# Antibody side chains against a YCII-related domain

Our target is a YCII-related domain-containing protein from Gammaproteobacteria.

Target sequence: MLHAVTLTYLRHEEDIARHLDAHKQWLIRGFKEERIIFAGPLSNGSGGYILFHSDNSDSVHHFLKDDPFVEHNVVSVSLVSIEPALCSKDFPEKWSGESKAI

Starting antibody Fv, with heavy (HC) and light (LC) chains each numbered sequentially: VH: EVQLQESGTELVKPGASVKISCKASGYTFTDGYAHWVKQRPEQGLEWIGYINFFYNFVKYNEKFKVKATLTADQSSSTAYMQLNSLTSEDSAVYFCKRIPGNPDGKVYWGQGTTLTVSS VL: DIELTQSPSSLSASLGGKVTITCKASQDLKNYIGWYQHKPGKGPRLLIHYTTESFPGIPSRFRGSGSGRDYSFSISNLEGGDIATYYCLQFGNTRTFGGGTKLEIK

Computed backbone of the complex, before any changes:
Amino acid sequence: MLHAVTLTYLRHEEDIARHLDAHKQWLIRGFKEERIIFAGPLSNGSGGYILFHSDNSDSVHHFLKDDPFVEHNVVSVSLVSIEPALCSKDFPEKWSGESKAI
Amino acid sequence: EVQLQESGTELVKPGASVKISCKASGYTFTDGYAHWVKQRPEQGLEWIGYINFFYNFVKYNEKFKVKATLTADQSSSTAYMQLNSLTSEDSAVYFCKRIPGNPDGKVYWGQGTTLTVSS
Amino acid sequence: DIELTQSPSSLSASLGGKVTITCKASQDLKNYIGWYQHKPGKGPRLLIHYTTESFPGIPSRFRGSGSGRDYSFSISNLEGGDIATYYCLQFGNTRTFGGGTKLEIK
Repeated sequence: MLHAVTLTYLRHEEDIARHLDAHKQWLIRGFKEERIIFAGPLSNGSGGYILFHSDNSDSVHHFLKDDPFVEHNVVSVSLVSIEPALCSKDFPEKWSGESKAI
Repeated sequence: EVQLQESGTELVKPGASVKISCKASGYTFTDGYAHWVKQRPEQGLEWIGYINFFYNFVKYNEKFKVKATLTADQSSSTAYMQLNSLTSEDSAVYFCKRIPGNPDGKVYWGQGTTLTVSS
Repeated sequence: DIELTQSPSSLSASLGGKVTITCKASQDLKNYIGWYQHKPGKGPRLLIHYTTESFPGIPSRFRGSGSGRDYSFSISNLEGGDIATYYCLQFGNTRTFGGGTKLEIK
């Protein structure tokens, strides 16, 4: 199961910046623990996007609570859980679930 | 003691390009933001854009999207703004603003770079 | 582009008094507005952001309010150290400065 997380900034960048290093360390931990597939800024600059792999959405919510951006109310969080059905042939098998490669 | 040094005064011909630098010393800026602001006496302040060093993400004011290119070199703690196809309308003072990604919340302004475009 | 009309351009007030500054936007800001204090020889200092949220270390006598296109900022119990120019700034997708309000205390 994949989980699409959108973080939307609620604070000015002067406040966001105060938590950036800690947020970076949280992201690095998510990658090292193989929770996070990828992360990046939204194209309009209003926040960030994180794609998680987990069989349990509660695990994702628990991990998100430790994000300094969430802890300090820098962002609002939107989470959508996805059962992969179709994927490109190059999408890594460990994250594709039972989806059909096309 | 953090210091922020912009490029010095520039005198350039119409049609040329210029690259303005904004170097931080006394601290390495590995995360955070660099903003650029244009000041002309009769036009007030205009925000040009910012670069976010953590994502290497750039946001532009639409008015400047073709005129300006924002880049950064994290190893030298330097932000850059290149202005292309210069005209007399580009004559201004250009300020950089640096917001480091650290908990003290301090913000730094450059001294300003005066650009004069003359034939 | 979003325009901000900040009023008044200048104020004079007494110690211990209260002042209110307004900022009207050309479109709905969805609360993405902040208020800066700027003293000569110092960089601007963020006081309030996201309409009502105090930046860390800012006294509660600085307050923001509003919604939609209409926003206000107030300073209560005025002190001599409050002599400054105050700016609103929208920080949604882009950034736009208000024209500023110069505060004097007599």

Every structure and binding effect we discuss is computed from models of the complex, and none is measured.

## HC Gly32→Asn and LC Phe91→Glu

We begin with HC Gly32→Asn and LC Phe91→Glu, and predicted affinity falls sharply. Originally, Gly32 grazes target Leu20, while Phe91 rests against target Arg11 and His12. The mutant has no reliable docking position, so we cannot read its contacts. Losing the aromatic face may hurt, as may crowding the glycine site. The starting design remains our template, the best so far.

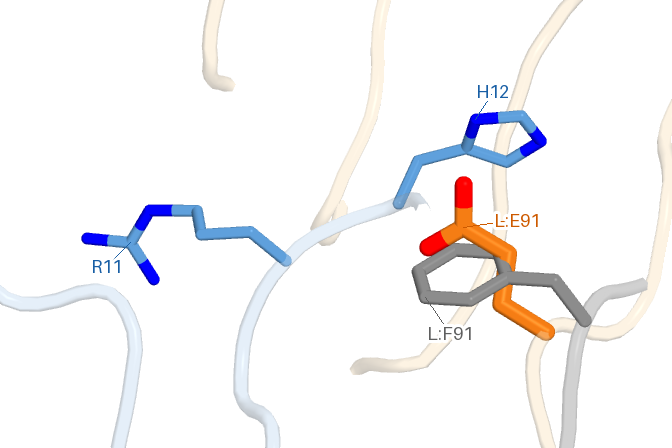
LC Phe91→Glu overlaid on the earlier pose near target Arg11 and His12, with the old side chain gray, the new one orange and target residues blue. In every panel, a dashed line is a polar contact in that particular model; the text counts only contacts that most of the models share.

## LC Tyr32→Trp

LC Tyr32→Trp, in CDR-L1, is predicted to be strongly beneficial. The tyrosine hydrogen-bonds to the backbone of target Tyr9, whereas tryptophan lies against Leu10 and Arg11 in the adjoining loop. Other contacts appear too: LC Tyr50 meets target Arg11, LC His49 hydrogen-bonds to target His12, and HC Ile99 reaches target Ala17. A broad ring covering this loop seems to be worth more than the original hydrogen bond. This mutant becomes the template.

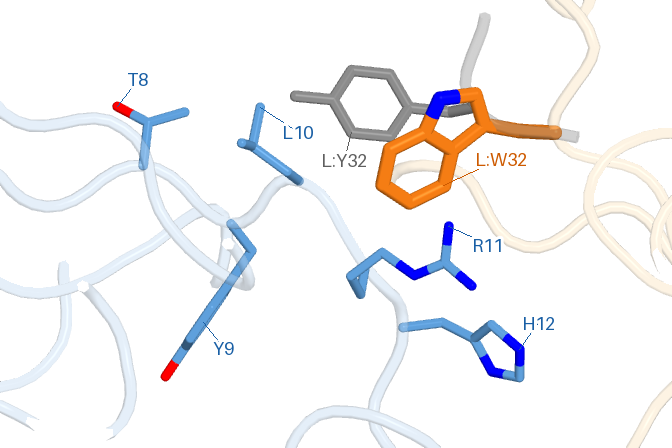
LC Tyr32→Trp beside target residues Thr8 through His12.

## HC Asp104→Ser

With HC Asp104→Ser, predicted affinity is essentially unchanged. Neither side chain at this CDR-H3 position holds a lasting contact with the target, so the charge apparently matters little. HC Ile99 slips off target Ala17 without evident cost. We keep the template.

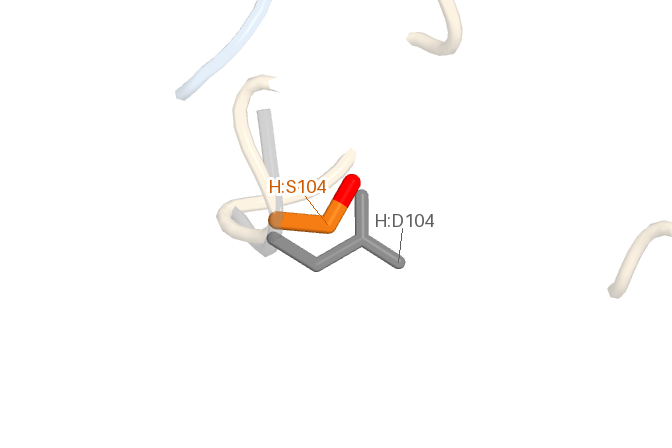
HC Asp104→Ser, with no target residue close enough to draw.

## LC Asn31→Asp

LC Asn31→Asp is predicted to be neutral. Although it sits next to our new tryptophan, neither the amide nor the acid engages the target, and the swap is not retained.

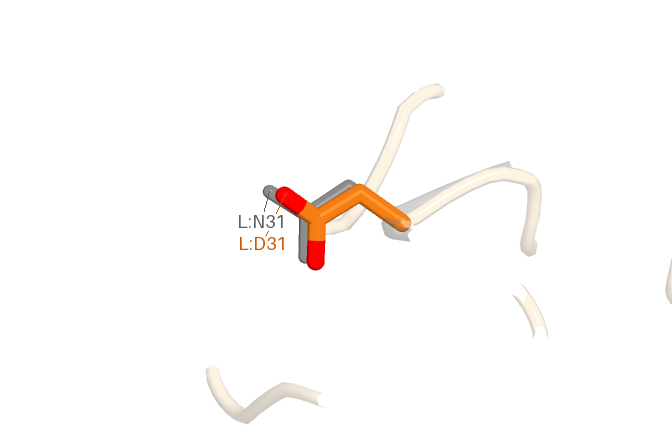
LC Asn31→Asp, with no target residue in drawing range.

## HC Asp31→Phe and HC Ile99→Gly

Together, HC Asp31→Phe and HC Ile99→Gly are predicted to destabilize the complex severely. In the template, Asp31 touches target Leu20 and forms a salt bridge with Lys24, though it also lies near the like-charged Asp21. Ile99 covers Glu13, Glu14 and Ala17 on the target helix. The mutant's placement is uncertain. Glycine would presumably leave a hollow, and phenylalanine cannot make the salt bridge, but we cannot apportion the damage. We discard both.

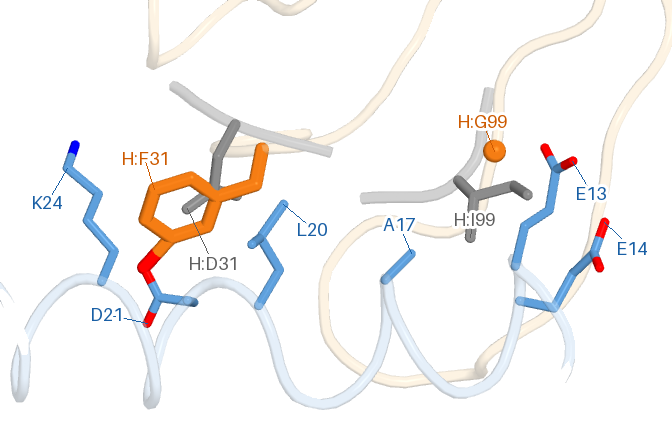
HC Asp31→Phe and Ile99→Gly with target Glu13, Glu14, Ala17, Leu20, Asp21 and Lys24.

## HC Gly101→Arg

Predicted affinity falls steeply with HC Gly101→Arg. This CDR-H3 glycine makes a backbone-to-backbone hydrogen bond with target Asp21. You might expect arginine to welcome an acidic neighbour, yet no dependable complex emerges. The loop probably runs too close to the helix for such a long side chain. The template stands.

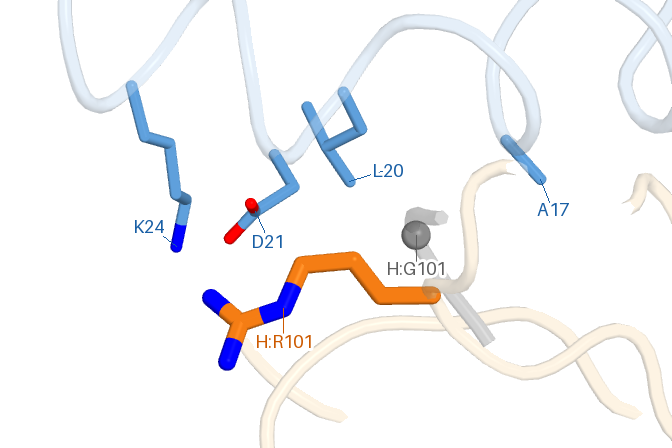
HC Gly101→Arg near target Ala17, Leu20, Asp21 and Lys24.

## HC Phe53→Leu and HC Gly101→Ala

Pairing HC Phe53→Leu with HC Gly101→Ala leaves predicted affinity about level. Position 53 has no persistent contact either way. Alanine gives up the backbone bond to target Asp21 and settles against Leu20, which HC Asp31 lets go. Meanwhile, HC Tyr33 reaches target Ile16, HC Asn102 bonds backbone to backbone with target Ala17, and LC Tyr50 hydrogen-bonds to target Asp15. A methyl group evidently fits, but the pair brings no net gain and is set aside.

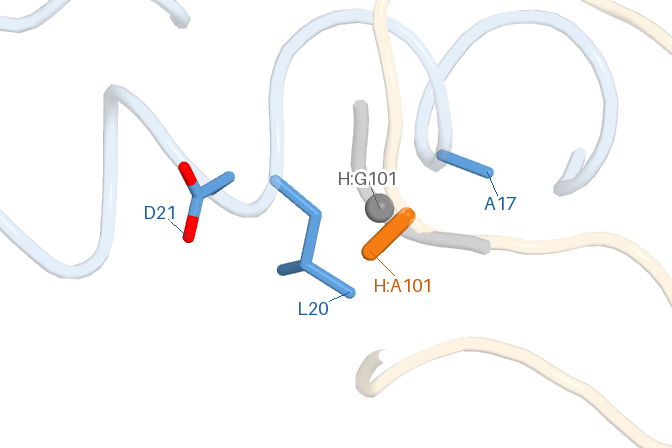
HC Gly101→Ala beside target Ala17, Leu20 and Asp21.

## HC Ile99→Val

HC Ile99→Val lowers predicted affinity. Isoleucine spans target Glu13, Glu14 and Ala17, while valine, one carbon smaller, holds only Glu14. Even charged residues offer nonpolar stems to lean on, and reaching across them appears to matter here. Isoleucine stays.

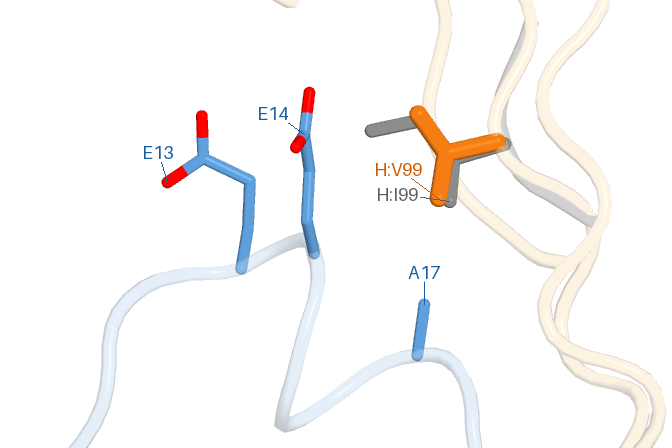
HC Ile99→Val against target Glu13, Glu14 and Ala17.

## HC Tyr33→His and HC Gly101→His

HC Tyr33→His with HC Gly101→His is predicted to be highly deleterious. The template uses Tyr33 to cover target Glu13 and Ala17, and the Gly101 backbone to bond with target Asp21. The model cannot place this mutant with confidence. Crowding at 101 would agree with the arginine result, although the smaller ring at 33 could also contribute. Neither swap is kept.

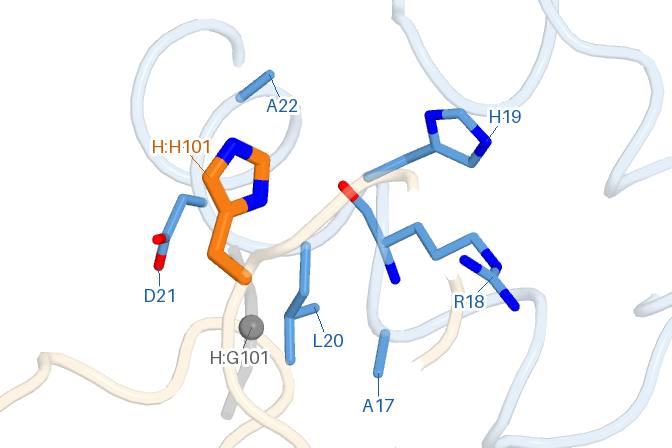
HC Gly101→His overlaid on the earlier pose, alongside target residues Ala17 through Ala22.

## HC Gly101→Ala and LC Arg95→Lys

When we combine HC Gly101→Ala with LC Arg95→Lys, predicted affinity rises. Alanine again trades the bond to target Asp21 for contact with Leu20, and lysine preserves arginine's salt bridge to target Glu13. The Tyr33 and Asn102 contacts we saw with alanine return, and HC Asp31 again leaves Leu20. Around target Glu13, HC Tyr50 moves in and HC His35 loses its hydrogen bond.

Lysine may let that neighbourhood fit more snugly, but neither swap is tested alone, so the credit is shared. Both enter the template.

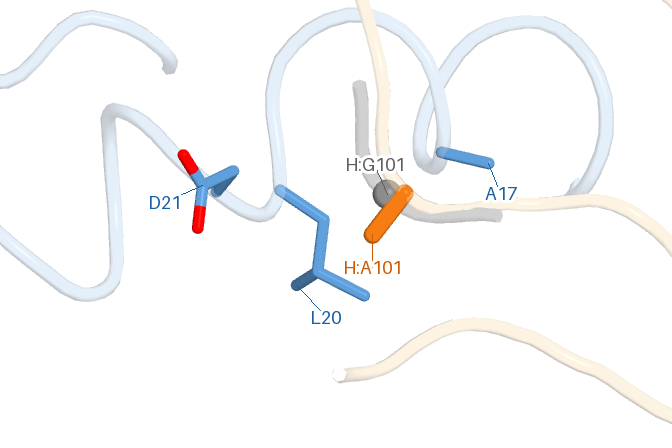
HC Gly101→Ala with target Ala17, Leu20 and Asp21.

## LC Thr51→Ala

LC Thr51→Ala makes no appreciable difference to predicted affinity. This CDR-L2 position stays clear of the target in both forms. Elsewhere, HC Asp31 comes to rest on target Lys24, to no apparent advantage. We keep threonine.

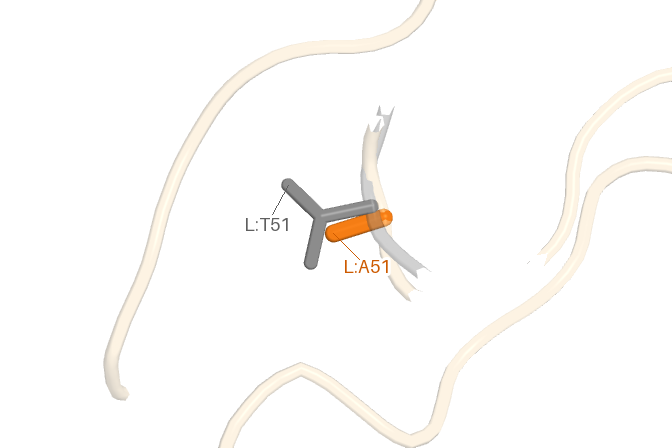
LC Thr51→Ala, with no target residue near enough to show.

## HC Thr30→Lys and LC Lys95→Ala

For HC Thr30→Lys plus LC Lys95→Ala, predicted affinity is far lower. Thr30 has no stable contact to lose, whereas Lys95 supplies the salt bridge to target Glu13. With no trustworthy structure for the mutant, we can only infer the cause. Removing the glutamate's partner is the likelier one, though the added heavy-chain charge may play a part. We reject the pair.

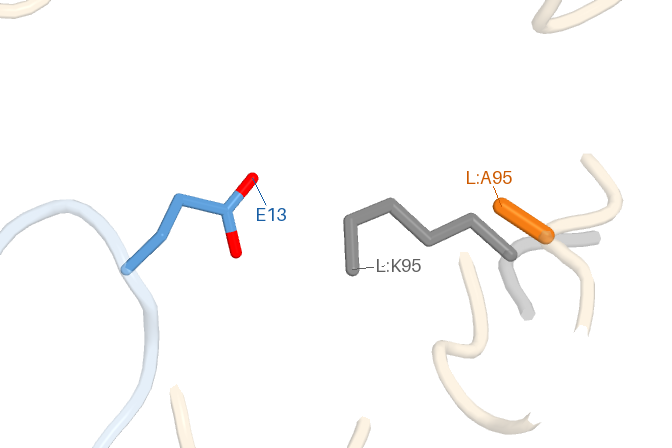
LC Lys95→Ala next to target Glu13.

## HC Ile99→Val and HC Gly105→Ala

HC Ile99→Val alongside HC Gly105→Ala is predicted to destabilize the complex. This time both isoleucine and valine touch target Glu14 and Ala17. Position 105 loses its faint contact with target Arg18, while LC His49 gains packing against target His12. These contacts explain little, although the outcome echoes valine on its own. The template is unchanged.

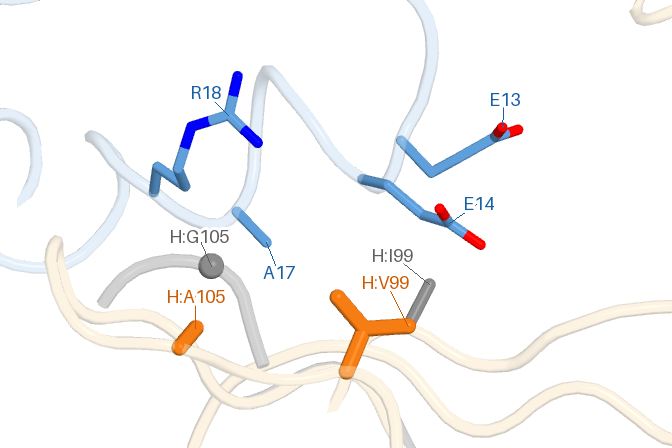
HC Ile99→Val and Gly105→Ala near target Glu13, Glu14, Ala17 and Arg18.

## LC Thr94→Asn

The prediction for LC Thr94→Asn is neutral. Neither residue at this CDR-L3 position makes a sustained contact, and HC Asp31 again meets target Lys24 without benefit. Threonine remains.

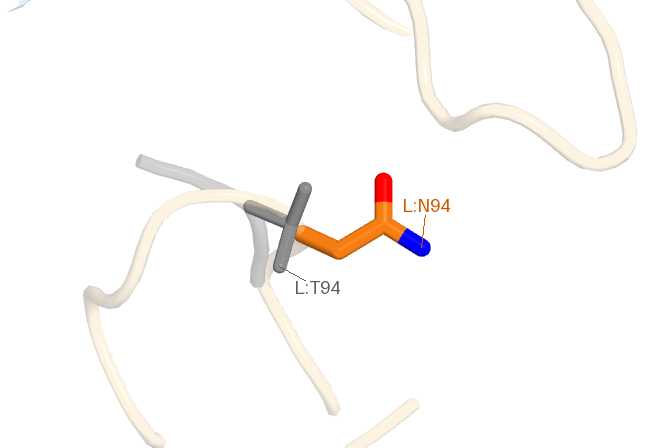
LC Thr94→Asn, with no target residue within drawing distance.

## HC Asn52→Leu and HC Phe54→Trp

In CDR-H2, HC Asn52→Leu and HC Phe54→Trp are together predicted to stabilize the complex. Position 52 only brushes target Leu20 before and after, and both rings at 54 lie on target Lys24 and Leu27. Elsewhere, LC His49 packs against target His12, and HC Asn102 loses its backbone bond to target Ala17.

The swapped residues keep the same partners, so the gain may come from presenting more nonpolar surface to this face of the helix. We cannot separate their contributions, and we carry both forward.

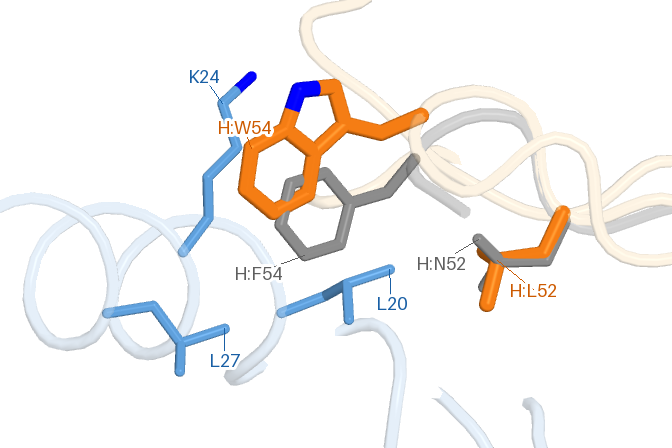
HC Phe54→Trp and Asn52→Leu beside target Leu20, Lys24 and Leu27.

## HC His35→Leu and HC Pro100→Arg

Predicted affinity falls with HC His35→Leu and HC Pro100→Arg. Histidine sits against target Glu13 and leucine does not, while position 100 merely skims target Ala17 either way. HC Tyr55 and Phe57 pick up target Leu27 and Leu42 respectively, but HC Lys59 loses its hydrogen bond to the backbone of target Asn44. The glutamate may prefer a polar neighbour, though the arginine could share the blame. We drop both swaps.

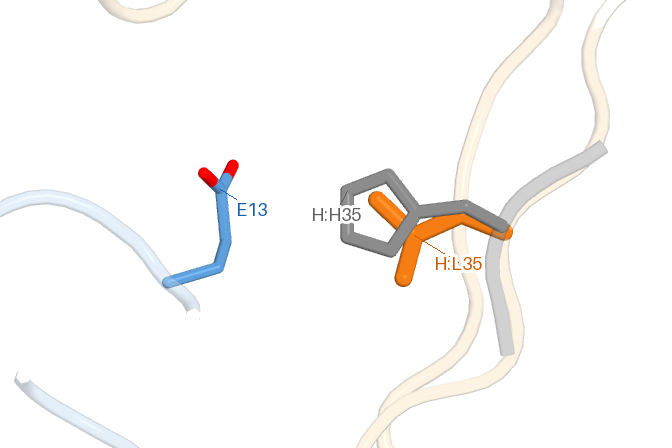
HC His35→Leu near target Glu13.

## HC Pro100→Glu and HC Gly105→Ala

HC Pro100→Glu with HC Gly105→Ala is predicted to be neutral. Glutamate, like proline, hardly meets target Ala17. Alanine now nestles against target Ala17 and Arg18, where glycine only grazes Arg18, and HC Asn102 and Asp104 gain backbone hydrogen bonds to those residues respectively. However, HC Ile99 leaves target Ala17 and LC His49 stops packing on target His12. Gains and losses seem to cancel, and the template stays.

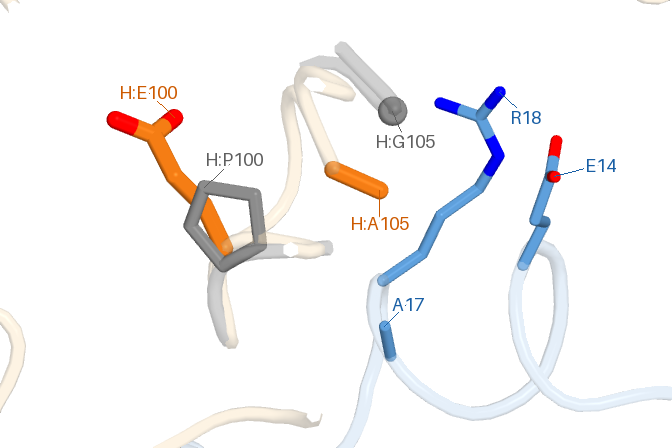
HC Gly105→Ala and Pro100→Glu with target Glu14, Ala17 and Arg18.

## HC Val58→Lys

After HC Val58→Lys, predicted affinity is much the same. Neither side chain engages the target. Neighbouring HC Phe57 adds a contact with target Leu42 without clear effect, so we keep valine.

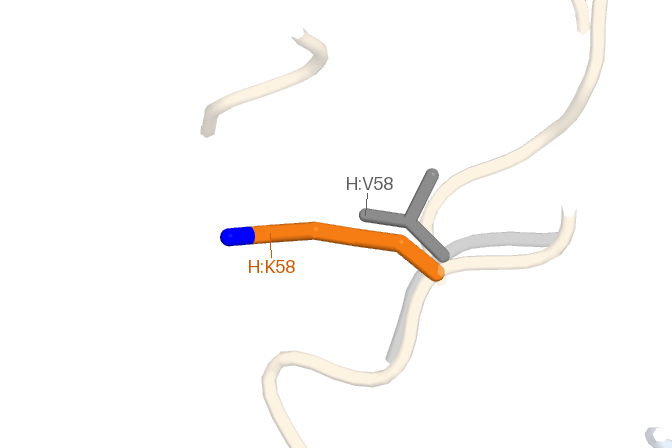
HC Val58→Lys, with no target residue close enough to appear.

## The resulting design

Our best design carries HC Asn52→Leu, Phe54→Trp and Gly101→Ala, with LC Tyr32→Trp and Arg95→Lys. Its predicted affinity is far higher than the starting antibody's, and its interface is modelled with confidence.

Final sequence: VH: EVQLQESGTELVKPGASVKISCKASGYTFTDGYAHWVKQRPEQGLEWIGYILFWYNFVKYNEKFKVKATLTADQSSSTAYMQLNSLTSEDSAVYFCKRIPANPDGKVYWGQGTTLTVSS VL: DIELTQSPSSLSASLGGKVTITCKASQDLKNWIGWYQHKPGKGPRLLIHYTTESFPGIPSRFRGSGSGRDYSFSISNLEGGDIATYYCLQFGNTKTFGGGTKLEIK

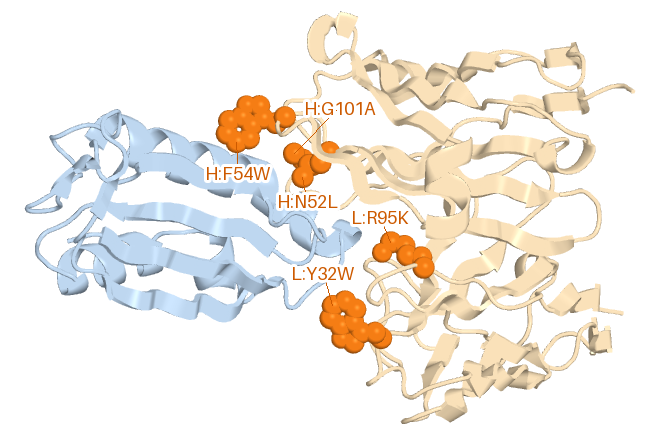
The whole final complex, with the target pale blue, the binder pale orange and side chains that differ from the start as orange spheres.

## What this target wants

First, the predictions favor positive partners for the target's helical glutamates: LC Lys95 for Glu13 and HC Lys97 for Glu14. HC Tyr33, His35 and Tyr50 surround the former, LC Tyr36, Leu46 and Phe55 surround the latter, and HC Ile99 spans both.

Second, they favor broad aromatic surfaces. LC Trp32 on target Leu10 and Arg11 gives the clearest predicted gain, with LC His49, Tyr50 and Phe91 gathered around target His12 and LC Glu53 pairing with Arg11. HC Trp54, favored together with Leu52, covers target Lys24 and Leu27. HC Tyr55, Phe57 and Lys59 hold the target stretch from Pro41 to Gly45, though we never vary them.

Finally, the predictions favor a small residue at HC 101, beside target Leu20. They argue against bulk there, against shortening HC Ile99 and, less certainly because the swaps come in pairs, against giving up the LC 95 charge or the rings at LC 91, HC 33 and HC 35. Single swaps at positions that never engage the target offer no predicted gain.